# Mutating a nanobody against a CSD domain-containing protein

Target, a CSD (cold-shock domain) protein: MIKGTVDRYNEQNGFGFIKSETGENIFVHYTGIEMSGYKSLKPGQEVEFVIVEGQKGPQAARVRPVEQPVAGTTETSEETPNK

Starting nanobody: EVQLVESGGGVVQPGGSLRLSCAASGFTLSDYYMYWYRQAAGIERELIASILDDGSIHYVKSVKGRFTISRDNSENTMYLQMNSLRAEDTGLYYCAKMNTAGNFADSGWDDLTLYWGQGTLVTVSS

The predicted pose of the binder on its target:
Amino acid sequence: MIKGTVDRYNEQNGFGFIKSETGENIFVHYTGIEMSGYKSLKPGQEVEFVIVEGQKGPQAARVRPVEQPVAGTTETSEETPNK
Amino acid sequence: EVQLVESGGGVVQPGGSLRLSCAASGFTLSDYYMYWYRQAAGIERELIASILDDGSIHYVKSVKGRFTISRDNSENTMYLQMNSLRAEDTGLYYCAKMNTAGNFADSGWDDLTLYWGQGTLVTVSS
């Protein structure tokens, strides 16, 4: 699994882009999202995924939110990687 | 010129069936991601089904088992067979295409969008 952050997502049209941890923009289609219920992403959301090659280029597949180890506890900040 | 022309809408009783057609011109339908959407009065357009360039098919839960998307590449036409229709299926039905057949990342966010047909009206009423 690769980590990334949702850069943009159009909920009505069901697609967007994820910025991978290596800085690449990866297309995501709603059919590649692994969640129950409505399949949607929000800008800034941290996700895990795999990259699959298709005829339209690389796409994110098996996309899901990064699991938080502390359920119900308020997260104090969005973590940014230190350089 | 790219065109999508929907047809086959009409008035039908609950439990009835309709077959919608989406005739495409100006592009090869099987090279693109293709979609059916519907819009009830006062509601945003709702995705209901897609058929991707590799032939894979996806439905939303509300229509799965009742609706069947298909395409006929020799006619350059996509279809939506709608069975067991309910009053809540009433609305304007659109076909749509992703605006490019090329690499999606090369298009970028600002240029990647859907191209829409004009819609065909389906009314499910007793």

The site centred on the target's strands, which presented the aromatic residues F15, F17, F27 and H29, along with R8 to N10, P58 and Q59. Around these lay helical Y30 and T31 and loops carrying Q12, N13 and Q55 to G57.

All structures and binding outcomes here were predicted by computation, and none was measured. Numbering is sequential along each chain and follows no antibody scheme. Every mutation was made in the binder, and the starting design served as the first lead.

## Around the target's strands

Y35F/A105G removed a CDR1 hydroxyl that hydrogen-bonded to target H29, and a CDR3 methyl from a residue that grazed target F17 and N25. The mutant complex was predicted to hold together far less tightly than that of the current lead. No reliable binding mode emerged. The missing hydrogen bond or a floppier CDR3 could have been responsible.

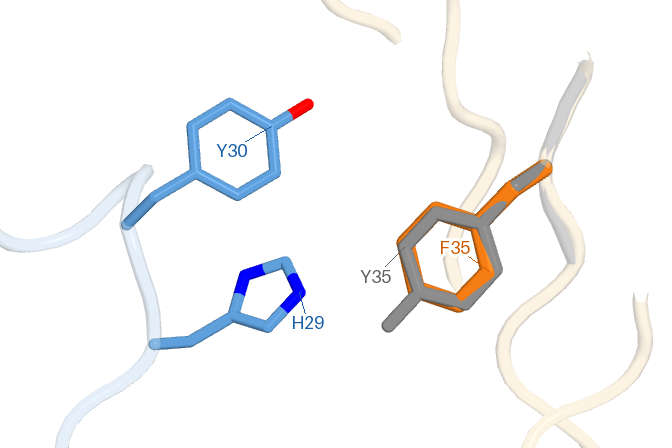
Y35F laid onto the earlier design's pose near target H29 and Y30, with the old side chain gray, the new one orange and target residues blue. Dashes in these pictures mark polar contacts in a single prediction; the text counts only contacts that most of the models share.

M98F replaced a CDR3 methionine that rested against target F15. With it in place, the binder was predicted to underperform the current lead. The ring reached both F15 and F27 of the target, but binder L114 lost its contact with target F15, and binder D110 its salt bridge to target R8. The rigid ring may have displaced neighbours that flexible methionine accommodated.

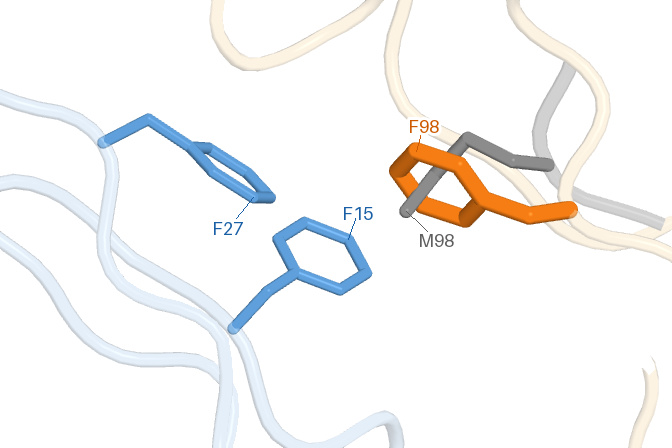
M98F with target F15 and F27.

N103R altered a CDR3 residue lying against target K56. Set against the current lead, the mutant was computed to be about an equivalent binder, and it was not kept. The arginine retained that contact and formed a salt bridge with target E53, while the bridge from binder D110 to target R8 disappeared. Gain and loss may have cancelled.

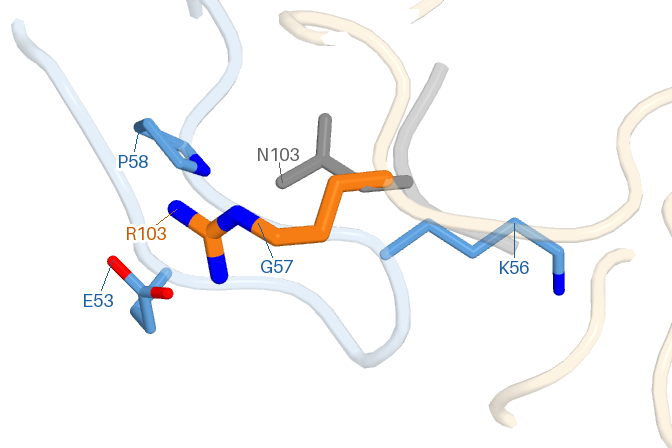
N103R with target E53, K56, G57 and P58.

A101W/W109L/L114Q changed three CDR3 residues. The A101 backbone had hydrogen-bonded to target K56, W109 had covered target R8, Y9, N10, G16 and F17, and L114 had leaned on target N13 and F15. The change hurt predicted binding. The mutant could not be placed with confidence. Shrinking the broad tryptophan was a plausible cause, though inseparable from the other two mutations.

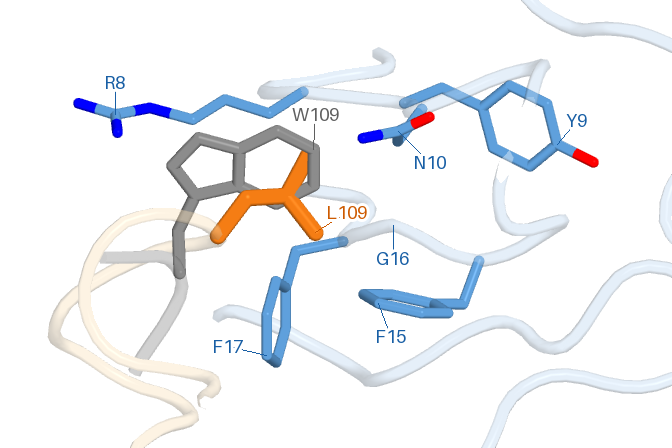
W109L with target R8 to N10 and F15 to F17.

S50H/W109G removed that same tryptophan side chain and replaced a CDR2 serine hydrogen-bonded to target Y30. The modelled complex was much weaker than the current lead's and had no dependable geometry. Glycine probably left the tryptophan's patch bare, and histidine may have been too bulky for the serine's place.

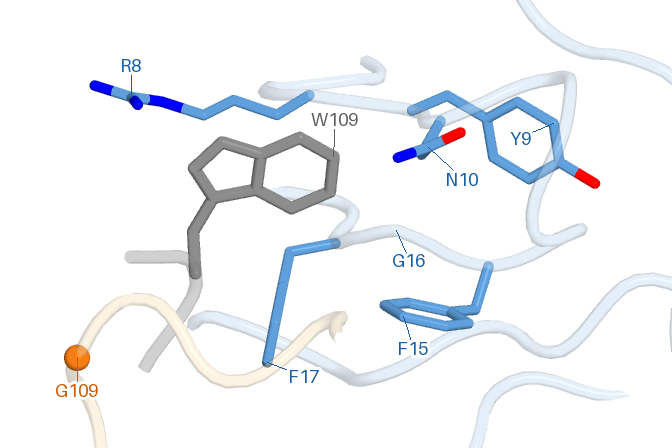
W109G laid onto the earlier design's pose, with target R8 to N10 and F15 to F17.

## CDR1 and CDR2 near target H29

Y33N replaced a CDR1 tyrosine that lay against target H29 and hydrogen-bonded to target Q59. With asparagine there, the binder was predicted to fall far short of the current lead. Its position on the target became uncertain. Asparagine can form hydrogen bonds, but probably lacked the reach and flat surface to serve both partners.

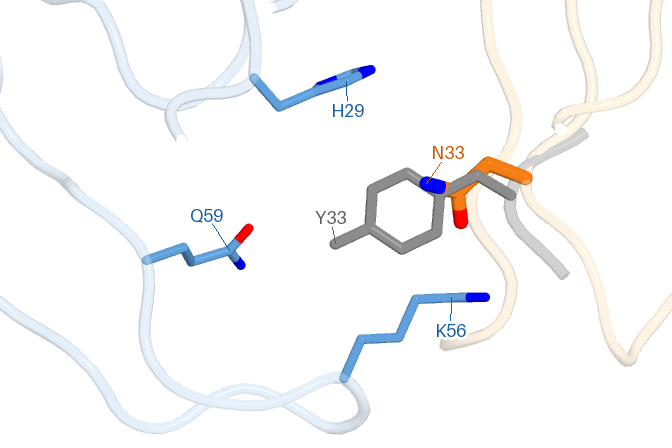
Y33N with target H29, K56 and Q59.

L52I altered a CDR2 residue that only brushed target H29 and T31. Compared with the current lead, the mutant was a much weaker binder in the prediction. It had no trustworthy pose, and the leucine's faint contacts did not explain so large an effect.

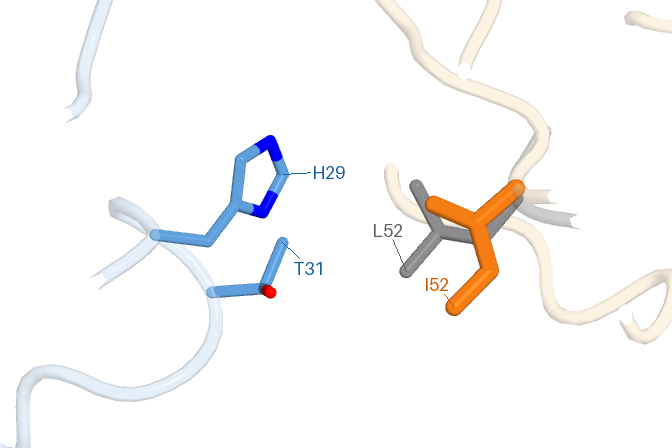
L52I with target H29 and T31.

## The target's phenylalanines and K56 loop

M98G removed the CDR3 side chain that met target F15. The change badly hurt computed binding and left the pose unresolved. Together with M98F, this suggested that the position needed hydrophobic bulk in an adaptable shape.

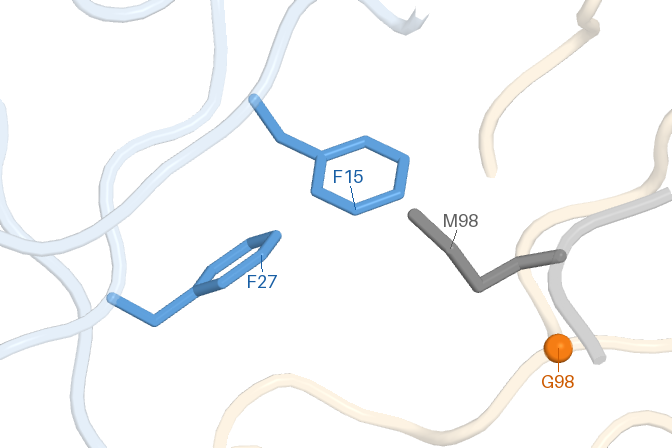
M98G with target F15 and F27.

F104S replaced a CDR3 residue that nestled against target F27 and K56 and shared a main-chain hydrogen bond with the latter. The mutant was predicted to bind far less tightly than the current lead, without a convincing docked arrangement. Serine has the same backbone groups, so the missing ring was the likely cause.

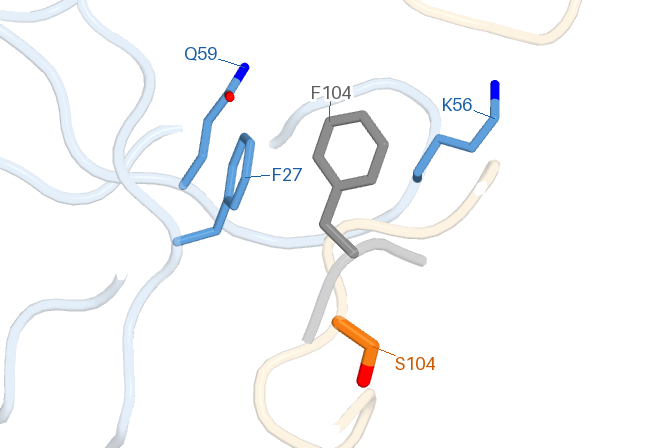
F104S with target F27, K56 and Q59.

T100Y enlarged a CDR3 residue that had no consistent contact with the target. With it in place, the binder was predicted to outperform the current lead, and replaced it. The tyrosine lay against target K56, while binder D53 shifted its packing from target K56 to Q55 and binder D110 lost its bridge to target R8. An aromatic face suits the hydrocarbon stem of lysine, which may explain the gain.

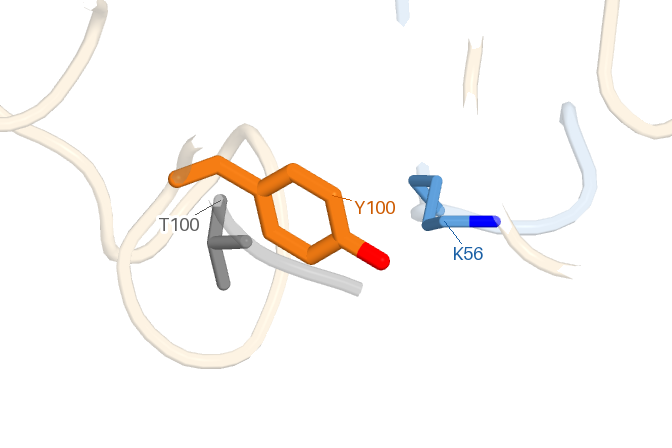
T100Y with target K56.

D53S/S107L/G108K removed a CDR2 aspartate that touched target Q55 and formed a salt bridge with target K56. It also changed two CDR3 residues that skimmed target F17. Against the current lead, the mutant was a stronger predicted binder, and all three mutations were carried forward.

Binder L107 now covered target F17 and F27, whereas S53 and K108 made only glancing contacts. Binder Y100 and N103 stopped packing against target K56, although the A101 backbone bonded to it, and binder F104 reached target Q59. Added hydrophobic contact plausibly outweighed the lost salt bridge, but no mutation was tested alone.

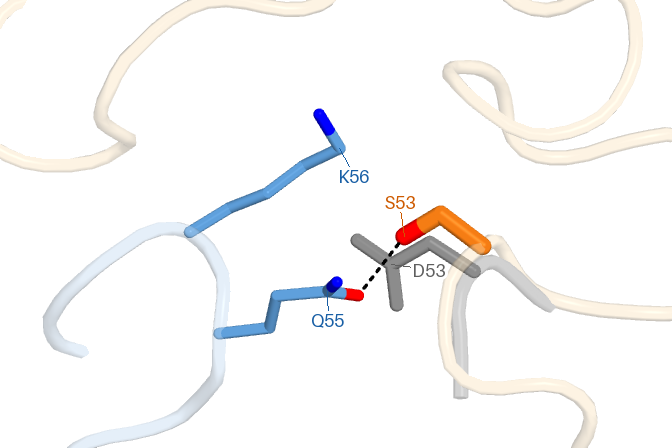
D53S with target Q55 and K56.

F104H altered the ring that now touched target F27, K56 and Q59. The change sharply reduced predicted binding, and no credible pose was found. A smaller, more polar ring apparently could not stand in for phenylalanine.

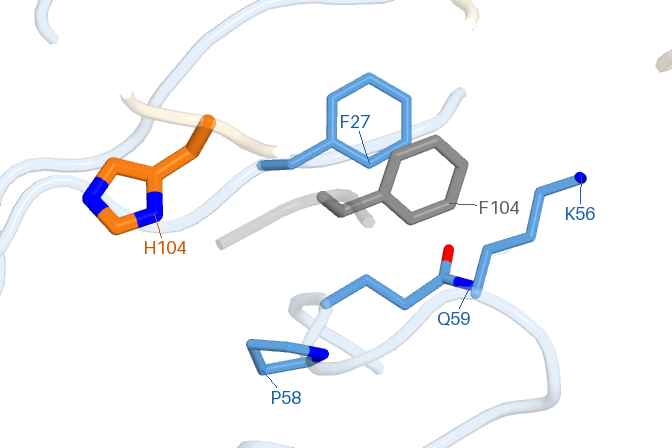
F104H laid onto the earlier design's pose, with target F27, K56, P58 and Q59.

L107N exchanged the leucine on target F17 and F27 for a polar residue of similar size. The complex was computed to be far weaker than the current lead's. Asparagine made no lasting contact, and CDR3 rearranged: binder A105 left target P58, and binder L112 took over target R8 and Y9 from W109. The two phenylalanines seemed to favor a nonpolar partner here.

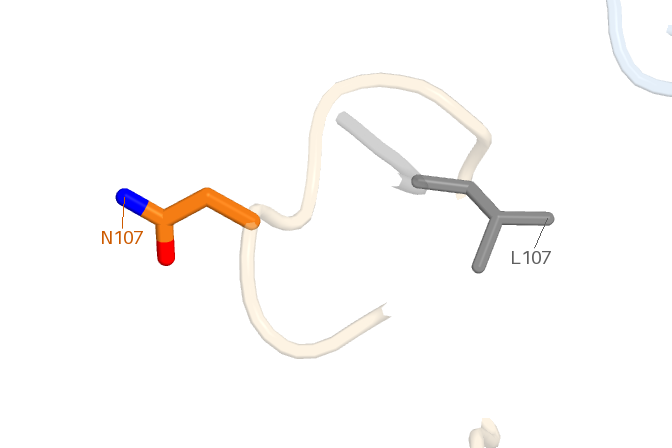
L107N, with the old binder laid onto the new pose.

A101G/L107V trimmed that same leucine and the alanine whose backbone bonded to target K56. With both in place, the binder surpassed the current lead in the prediction and became the new lead. G101 kept the hydrogen bond and V107 still met target F17 and F27, while binder F104 lost its contact with target Q59. The contacts did not explain the gain, though smaller side chains may have let the loop settle more easily.

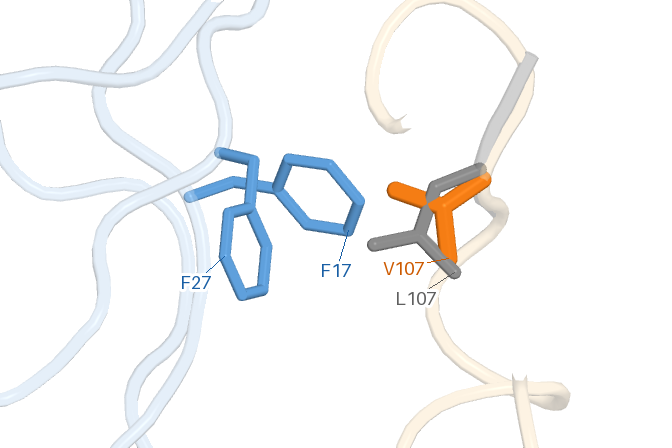
L107V with target F17 and F27.

F104R put a positive charge in place of the ring against target F27 and K56. Beside the current lead, the mutant was expected to be a far weaker binder. Its placement was unreliable. Arginine probably matched the hydrophobic contact poorly and may have been repelled by the lysine.

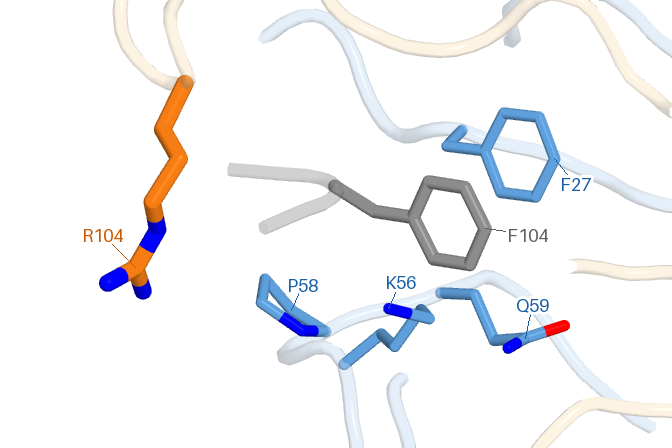
F104R laid onto the earlier design's pose, with target F27, K56, P58 and Q59.

S53T/F104Y added a methyl to the CDR2 serine that grazed target Q55 and K56, and a hydroxyl to the ring on target F27 and K56. The change hurt predicted binding and was dropped. Both residues kept their contacts, including the main-chain hydrogen bond, and binder L52 now pressed on target T31. The contacts therefore offered no clear cause, and neither mutation could be singled out.

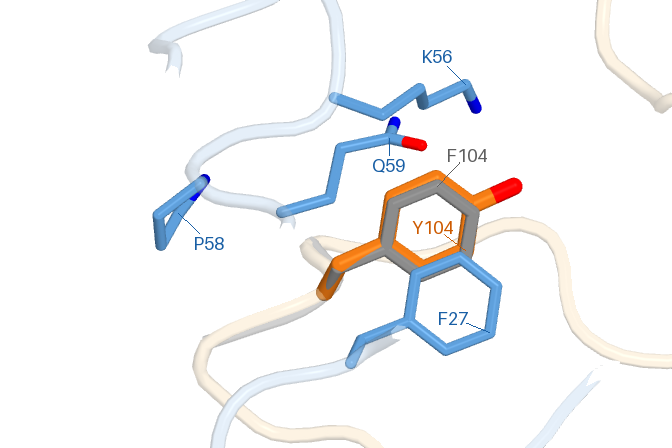
F104Y with target F27, K56, P58 and Q59.

## The whole interface

The best design carried D53S/T100Y/A101G/S107V/G108K. It was predicted to bind far better than the starting nanobody, with a confidently modelled interface.

Final nanobody: EVQLVESGGGVVQPGGSLRLSCAASGFTLSDYYMYWYRQAAGIERELIASILSDGSIHYVKSVKGRFTISRDNSENTMYLQMNSLRAEDTGLYYCAKMNYGGNFADVKWDDLTLYWGQGTLVTVSS

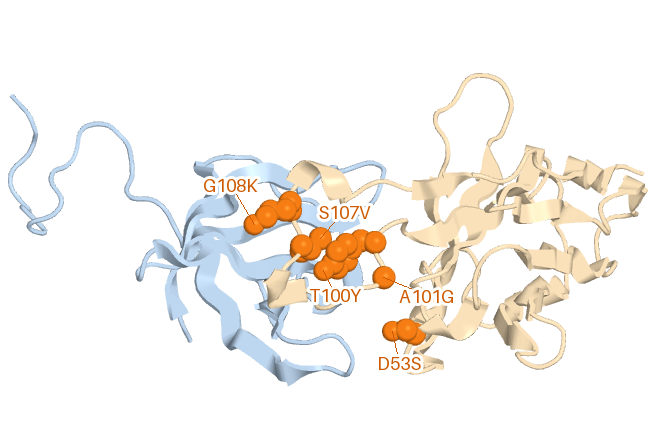
The whole final complex, with the target pale blue, the binder pale orange and side chains that differ from the start as orange spheres.

The predictions favored a hydrophobic CDR3 spread over target F15, F17 and F27. On the binder, that meant flexible methionine at 98, phenylalanine at 104 and valine or leucine at 107, alongside W109, L112 and L114. Target K56 was held by backbone hydrogen bonds from binder positions 31, 101 and 104. Tyrosine at binder position 100 helped when introduced, although its packing did not persist. Near target H29 and Y30, the predictions favored keeping binder Y33 and L52, and probably the hydrogen-bonding Y35 and S50, which, like W109, were changed only in combination.

They disfavored small polar or charged replacements at binder position 104, asparagine at 33 or 107, glycine or phenylalanine at 98, and even isoleucine at 52. A new salt bridge to target E53 brought no net predicted benefit, so well-fitted nonpolar contact appeared to matter more than added charge pairing.